# Side-chain changes in a nanobody modelled against a retrotransposon gag domain

The site on this target mixes exposed aliphatic side chains with charged and polar ones, spread over helices and the loops beside them. A binder has to cover the nonpolar patches without stranding the neighboring charges away from water. The target is a Retrotrans gag domain-containing protein from Abeliophyllum distichum, and the binder is a nanobody (VHH).

Target sequence: MGARTRSTPKERLISIKQGRTETLRSYMDRFSKRIVEVDKISDDAALMAVLSGLRTRTRFWWSVHEDGPATYQDFLVRAKKHIGAEEATSDQENDRPDRKDSTKGKEKDLKN

Starting nanobody: QVQLQESGGGLVQAGGSLRLSCAASGRTDNKLIMGWFRQAPGKEREFVAAVIFILDKTYNADSVKGRFTISRDNAKNTVSLQMNSLKPEDTAVYYCAANLFGDDFTSLFRYWGQGTQVTVSS

Structure prediction before any mutation:
């Protein structure tokens, strides 16, 4: 095949990996942008692709490793819950003064 | 079961605009995804735009980014596609597609409308 330098939408899907400092929300956005372009994809393929790209040894990775979602739909539900928890926890830790640093200014209370 | 009903297609000159609508009826709770695909004669069906409801996020194909905008109206249970700066290359049958949580999942888009023709003249 003379077009080996060109990748298909499906090949691009399986190459999407969560970066070392990338949030789950950002990873899910990049993955979702590509998966909607794959017209006919089975649930097993979608699930395997999205799981294979997760940053390993995070709390979320352990959650899906210990009790794997049965379907891509179940994965999305679990990812949404985890994203919500991460963002709520991050807001609470930013409001707590135990971590002295130079970042200050318009820190706000809790947000929904 | 979900029924999808497209509207808004037609003939328009290049540079013009059209707004497509897709009304979902039947069992429409727990929506997972809704979106638009298109198929030109002699070509494979291709993705245009979608909403993934649980992520509260919209996505567009690169070929229509900046020109097409997908939006939703939960009160009317509709999804719309605003198509601006239309080109002859956008001529196709446009299909609304969807899936729900809890259905057997053999593909990301399980339910399909009948399609609406969009023709963009030079």
């Amino acid at each position: 095949m003379g077009a080996r330098t060109r990748s298909t939408p499906k090949e691009r899907l399986i190459s999407i990996k969560q970066g070392r400092t990338e949030t789950l929300r950002s990873y899910m956005d990049r993955f979702s942008k590509r998966i909607v372009e794959v017209d006919k994809i089975s649930d097993d393929a979608a699930l395997m692709a999205v799981l294979s790209g997760l940053r390993t040894r995070t709390r979320f990775w352990w959650s899906v490793h210990e009790d794997g979602p049965a379907t891509y739909q179940d994965f999305l539900v679990r990812a949404k819950k985890h994203i919500g928890a991460e963002e709520a926890t991050s807001d609470q830790e930013n409001d707590r003064p135990d971590r002295k640093d130079s970042t200050k200014g318009k820190e706000k209370d809790l947000k929904n | 079961q979900v029924q999808l009903q497209e509207s808004g297609g037609g003939l328009v000159q290049a540079g013009g605009s059209l707004r497509l609508s897709c009304a979902a009826s039947g069992r429409t709770d727990n929506k997972l995804i809704m979106g638009w695909f298109r198929q030109a004669p002699g070509k494979e069906r291709e993705f245009v735009a979608a909403v993934i409801f649980i992520l509260d996020k919209t996505y567009n194909a690169d070929s229509v980014k900046g020109r097409f905008t997908i939006s939703r109206d939960n009160a009317k249970n509709t999804v719309s596609l605003q198509m601006n700066s239309l080109k002859p290359e956008d001529t196709a049958v446009y299909y609304c597609a969807a899936n729900l949580f809890g259905d057997d999942f053999t593909s990301l888009f399980r339910y399909w409308g009948q399609g609406t023709q969009v023709t963009v003249s030079s």

All structures and effects on binding are presumably reasonable estimates from a structure prediction model, and none is measured. Numbering is sequential along each chain and follows no antibody scheme. Every change is made in the binder, and each mutant is built on and compared with the reference, the best design so far.

## CDR side chains along the target's helices

The first mutant combines I33W in CDR1 with T106V in CDR3. Binder I33 only grazes target V36, and T106 lies at the fringe of target I41 and S42. The pair is predicted to be harmful, and the model cannot place the mutant with confidence. Tryptophan may be too bulky here, but the loss of the threonine hydroxyl could also matter.

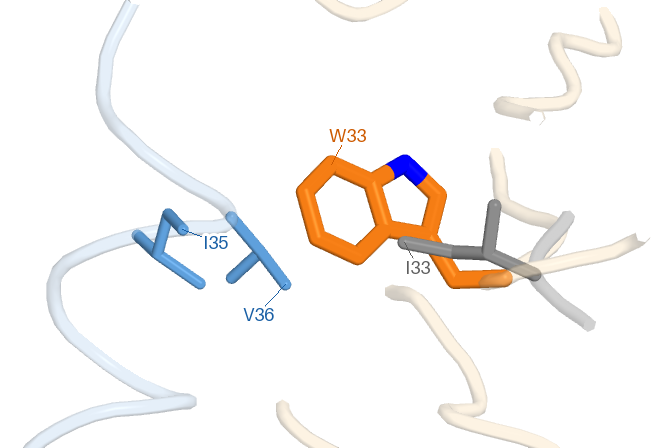
I33W near target I35 and V36, with the old side chain in gray, the new one in orange and target residues in blue. The close-ups each come from a single predicted structure, whose polar contacts are dashed; the text counts only contacts that most of the models share.

F101L changes a CDR3 phenylalanine that rests on target Q73 and V77. This is predicted to be harmless, with no clear gain, so the reference stays. Leucine keeps the contact with Q73 and gives up V77, which suggests that an aromatic ring is not required here.

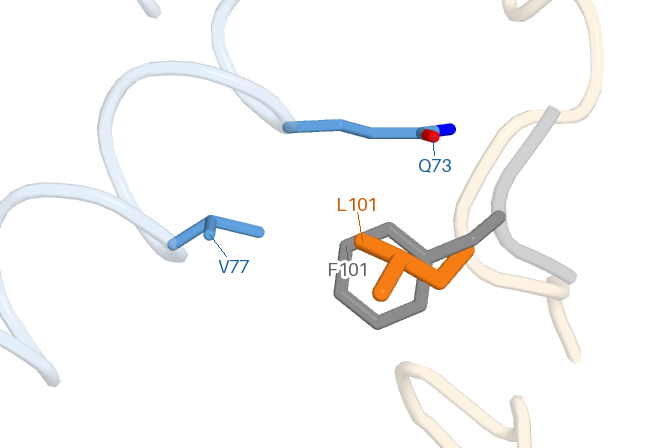
F101L beside target Q73 and V77.

The next mutant carries L55G and F101E. L55, in CDR2, brushes target R25, S32 and L76, while F101 covers Q73 and V77. Together they are predicted to be harmful, and no reliable complex emerges. Glycine strips away a nonpolar side chain and glutamate brings charge near a valine, so either could be responsible.

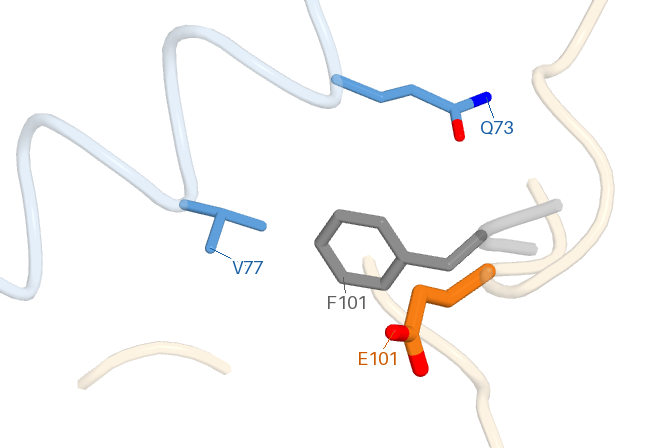
F101E with target Q73 and V77, the mutant laid onto the earlier design's pose.

G102A and F105V both fall in CDR3. The backbone of G102 hydrogen-bonds to target Q73, and F105 lies against target D43, Y72 and Q73. The prediction is that this pair is harmful, with the binding mode left uncertain. Valine probably covers less surface than the ring, and alanine may constrain the backbone that meets Q73.

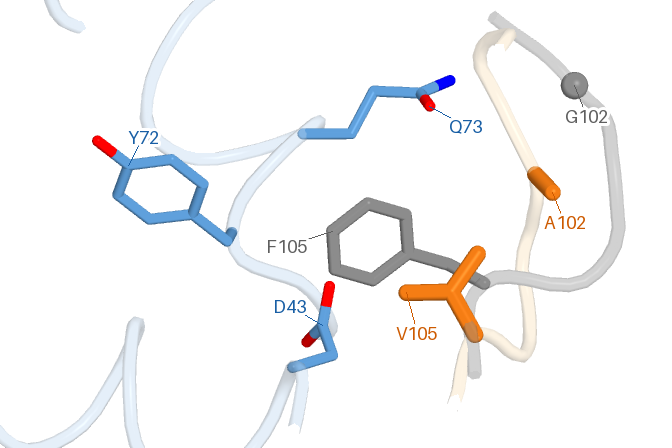
F105V and G102A with target D43, Y72 and Q73.

L55K is paired with N99L in CDR3. L55 has only its glancing contacts with target R25, S32 and L76, and N99 has no consistent partner on the target. This mutant is predicted to be harmful and lacks a dependable pose. Lysine may sit poorly near target L76 and K80, or N99 may help shape its own loop.

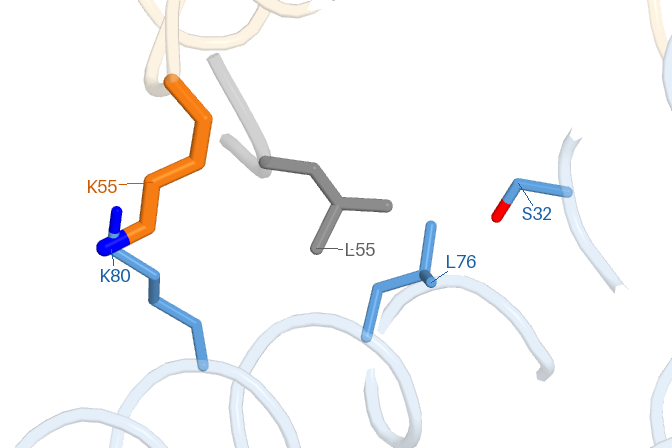
L55K with target S32, L76 and K80, the mutant laid onto the earlier design's pose.

F101L returns alongside L108K. F101 contacts target Q73 and V77, and L108, also in CDR3, rests on target I35 and V36. The combination is predicted to be harmful, and its placement is unresolved. Since F101L alone is tolerated, suspicion falls on the lysine, which would bring a charge onto an aliphatic patch.

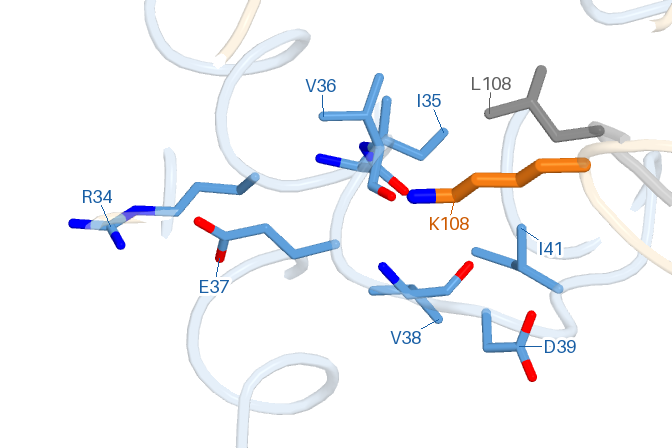
L108K with the target stretch from R34 to D39 and I41, the mutant laid onto the earlier design's pose.

Y59L in CDR2 comes with S107E in CDR3. Y59 spans target D29, S32 and K33, whereas S107 just reaches target I41. These changes are predicted to be harmful, again without a trustworthy pose. Leucine may match this polar stretch of helix less well than tyrosine does, and glutamate adds charge near an acidic part of the target. The two effects cannot be separated.

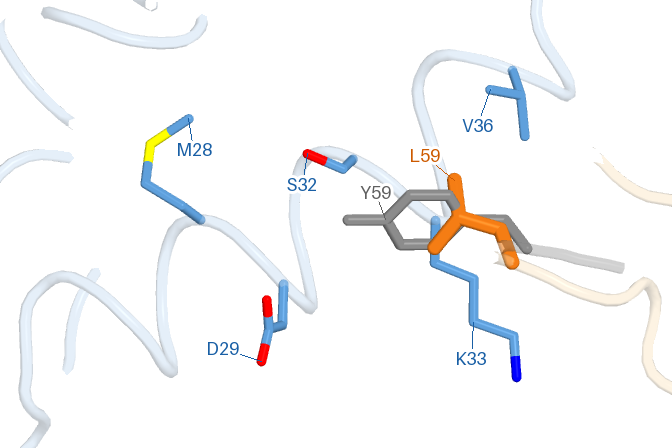
Y59L with target M28, D29, S32, K33 and V36.

## The middle of CDR3 and the edge of CDR1

D104G removes a CDR3 aspartate that makes no lasting contact with the target. It is predicted to be strongly helpful, and the mutant becomes the reference. G104 comes lightly against target D43 and Q73, while binder F105 gains packing on target S42 and binder F109 on target V36. Removing a negative charge near D43 plausibly relieves repulsion, and glycine's flexibility may let the loop settle closer.

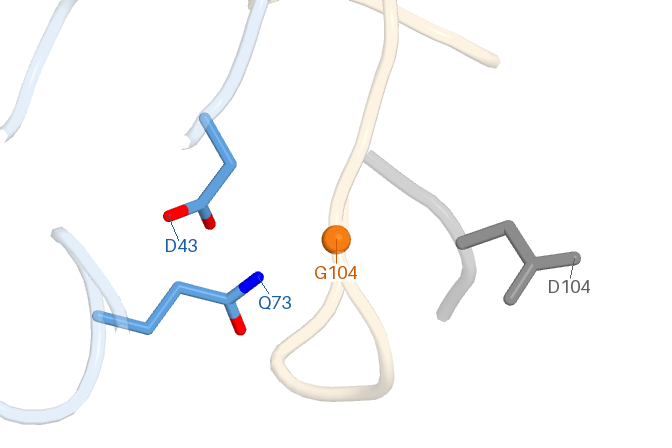
D104G near target D43 and Q73, the old binder laid onto the new pose.

Two CDR1 changes follow, D29S and I33V. Binder D29 has no stable target contact, and I33 skims target V36. The pair is predicted to be very harmful, and the model finds no convincing complex. Such marginal contacts do not explain a loss this large.

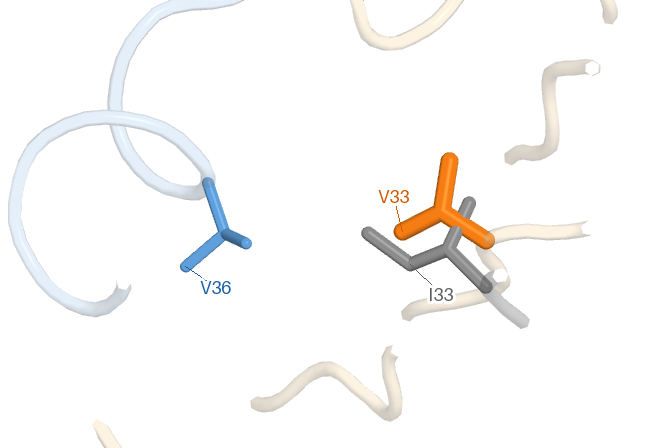
I33V beside target V36.

Another mutant joins D56G in CDR2 to G104D, which restores the original aspartate. D56 does not engage the target, and G104 lightly touches target D43 and Q73. The result is predicted to be strongly harmful. Neither new residue holds a contact, although binder A50 gains packing on target V36. The loss fits the idea that aspartate is unfavorable at 104, but D56G may contribute.

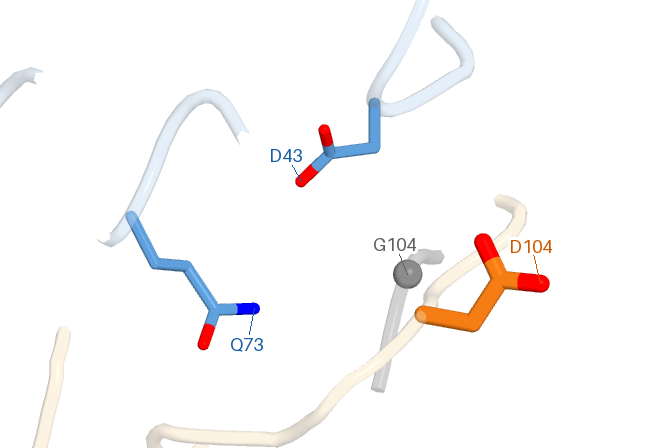
G104D near target D43 and Q73.

F105D replaces a residue that now lies against target I41, S42, D43 and Q73 and shares a backbone-to-backbone hydrogen bond with D43. On its own, this change is predicted to be very harmful, leaving no credible pose. Aspartate probably forfeits the ring's broad packing while setting a carboxylate next to that of D43.

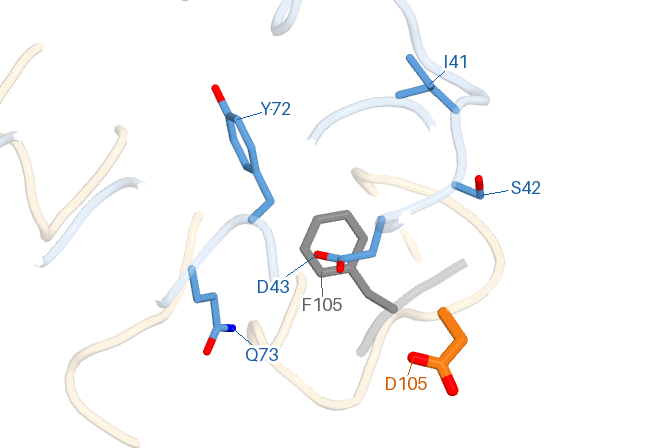
F105D with target I41, S42, D43, Y72 and Q73.

I33V is next made alone, shortening the side chain that skims target V36. It is predicted to be harmful, though less so than with D29S, and is not kept. V33 has no regular target contact. Binder A50 and Y59 gain packing on V36, while the backbone hydrogen bond from binder N60 to target K33 disappears. A small shift of the interface may underlie the loss in this background.

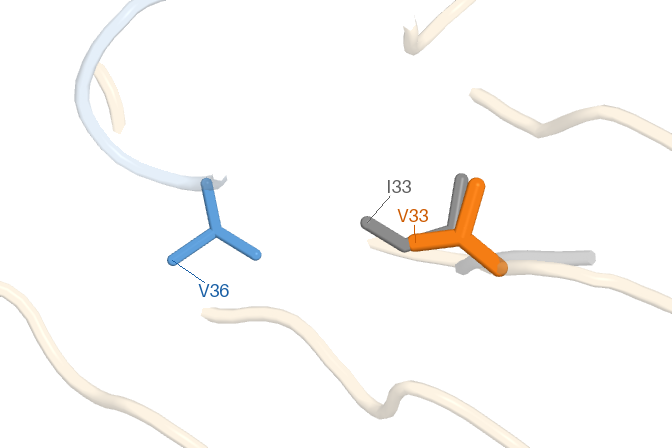
I33V beside target V36.

K31L in CDR1 is combined with F101L. K31 has no persistent target contact, and F101 in this reference rests on target Q73. The pair is predicted to be helpful, and both changes pass into the new reference. L31 stays clear of the target and L101 keeps Q73. Elsewhere, binder R45 loses its salt bridge to target D39, F105 its packing on Q73, and F109 its packing on V36, so the contacts do not account for the gain. F101L makes little difference in the starting design, which hints at K31L, but that change is never tested alone.

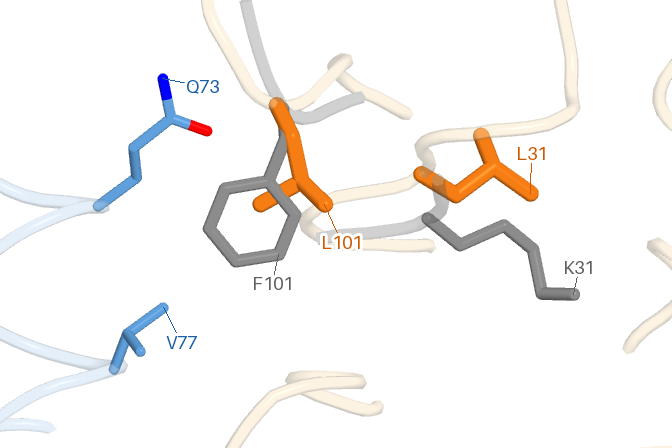
F101L and K31L, with target Q73 and V77.

## Nonpolar contacts and their neighbors across the CDRs

F105V and L108V shrink two CDR3 side chains. F105 covers target I41, S42, D43 and Y72, and L108 covers target I35, V36 and D39. Their backbones hydrogen-bond to those of D43 and D39, respectively. The double change is predicted to be severely harmful, and the mutant cannot be placed reliably. Short, β-branched valines may fail to reach the same surfaces, though the share of each is unknown.

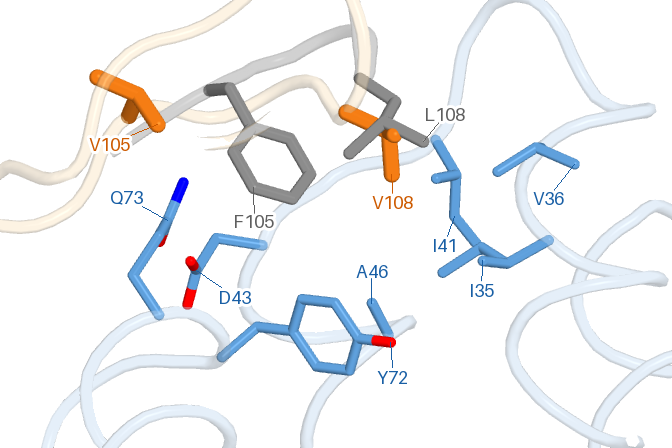
F105V and L108V with target I35, V36, I41, D43, A46, Y72 and Q73.

L55A trims a CDR2 leucine that by now packs against target L76. This single change is predicted to be very harmful, and no well-defined complex remains. A methyl group is probably too short to replace the leucine-to-leucine contact, in line with the earlier glycine and lysine mutants.

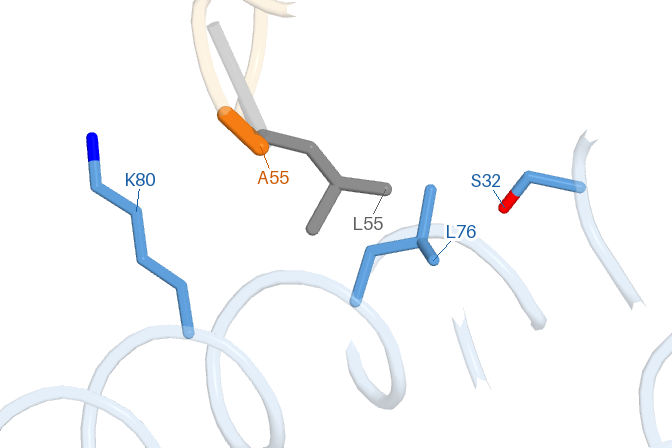
L55A with target S32, L76 and K80, the mutant laid onto the earlier design's pose.

L55I is made together with S107P. L55 sits on target L76, and S107 grazes target D39, K40 and I41. A strongly harmful effect is predicted, with the pose in doubt. Isoleucine keeps the nonpolar character but branches differently, while proline removes a backbone NH and restricts the loop just before binder L108. Either could disturb the fit.

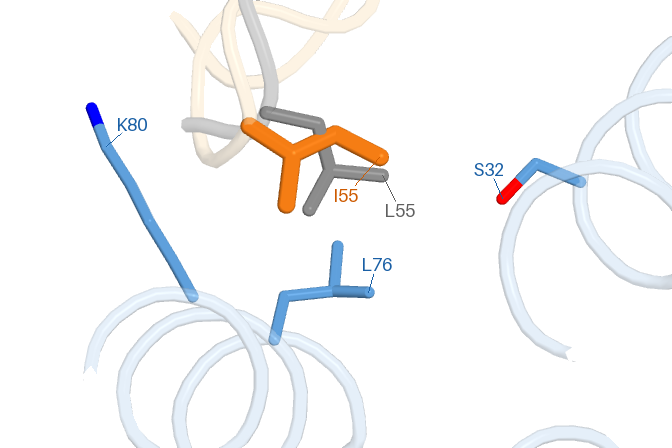
L55I with target S32, L76 and K80, the mutant laid onto the earlier design's pose.

L108E changes the leucine that lies on target I35, V36 and D39 and pairs with the backbone of D39. It is predicted to be highly harmful, and the model settles on no firm pose. Glutamate would put a charge on the aliphatic patch, close to acidic D39. Lysine also fares poorly here, so the likely need is for a nonpolar side chain, not an opposite charge.

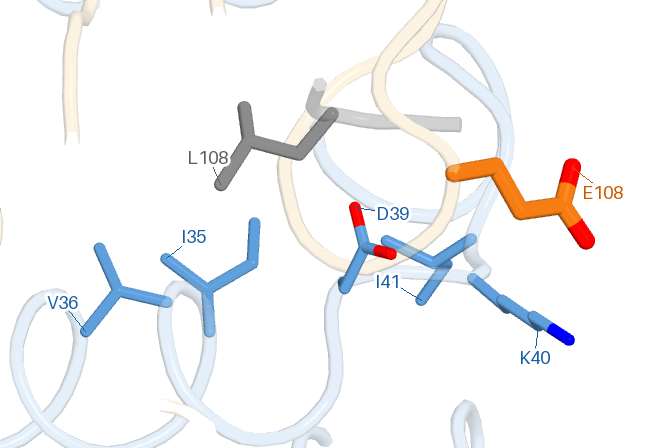
L108E with target I35, V36, D39, K40 and I41, the mutant laid onto the earlier design's pose.

N30S and I33V both lie in CDR1. N30 makes no sustained target contact, and I33 just touches target V36. This pair is predicted to be helpful, and the mutant becomes the reference. Neither new residue holds a target contact, but binder L108 gains a further backbone hydrogen bond to target D39, and F109 regains V36. The benefit may be indirect. Because I33V alone is unfavorable in an earlier reference, its effect may depend on the surrounding sequence, or N30S may outweigh it.

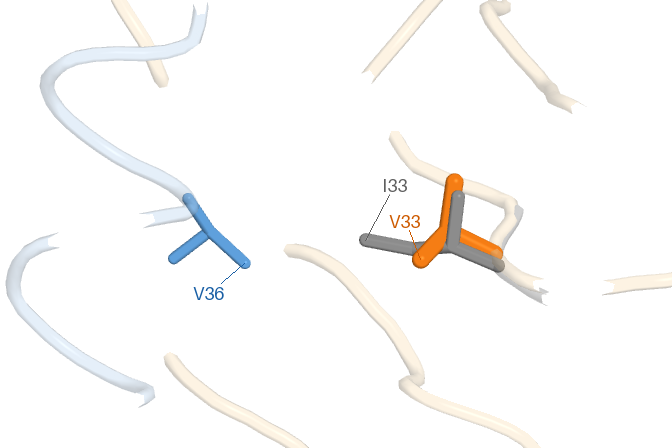
I33V beside target V36.

I52F in CDR2 is combined with F105T. I52 packs against target V36, while F105 contacts target S42, D43 and Y72 and pairs with the D43 backbone. The changes are predicted to be very harmful, and the complex is no longer placed with confidence. Threonine is small and polar for the role of F105, and a ring at 52 may crowd V36. Neither is isolated here.

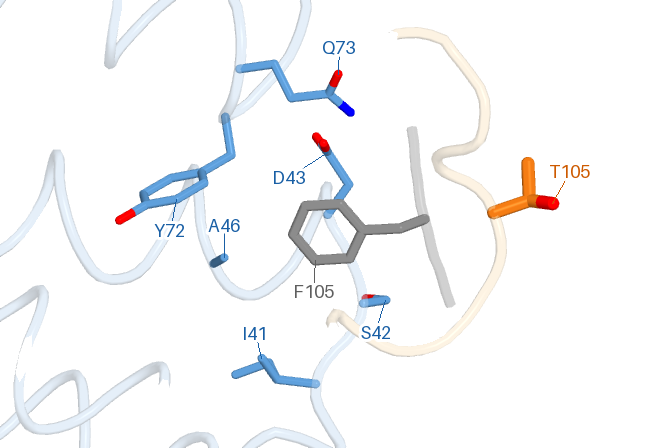
F105T with target I41, S42, D43, A46, Y72 and Q73, the mutant laid onto the earlier design's pose.

## The whole interface

The best design carries N30S, K31L, I33V, F101L and D104G. It is predicted to be a large improvement on the start, and its modelled interface is confident.

Final nanobody: QVQLQESGGGLVQAGGSLRLSCAASGRTDSLLVMGWFRQAPGKEREFVAAVIFILDKTYNADSVKGRFTISRDNAKNTVSLQMNSLKPEDTAVYYCAANLLGDGFTSLFRYWGQGTQVTVSS

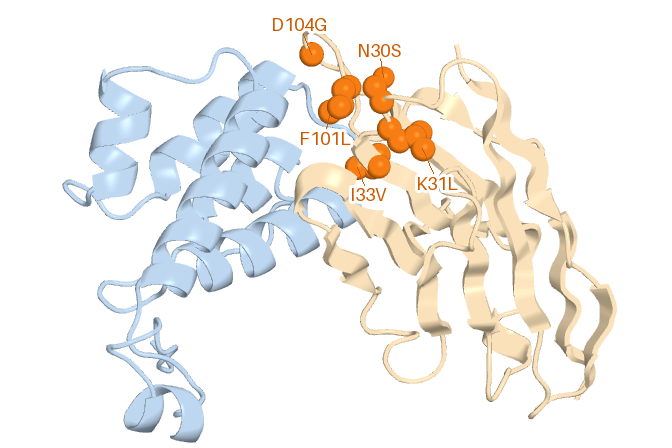
The whole final complex, with the target in pale blue, the binder in pale orange and side chains that differ from the start as orange spheres.

## What the target favors in a binder

The predictions favor nonpolar cover for target I35 and V36. Binder L108 lies on both, and F47, A50, I52 and F109 gather around V36. A second patch, target L76 and V77, takes binder I54, with L55 also on L76. Leucine is favored at 55 and 108, and a large aromatic residue at 105, against target S42, D43 and Y72. Position 101 accepts leucine or phenylalanine against target Q73.

Polar contacts surround these patches. Binder K57 and D62 form salt bridges with target D29 and K33, respectively, and Y59 lies along the same helix. The binder backbone hydrogen-bonds to target K33, D39, D43, Q73 and K80. Most of these contacts are seen in the model without being tested individually.

The predictions favor glycine over aspartate at binder position 104, near target D43. They argue against acidic residues at 104 and 105, charge of either sign at 108, and smaller side chains at 55 and 105. CDR1 changes can shift the outcome with little direct contact, so they are best judged in the sequence that will carry them.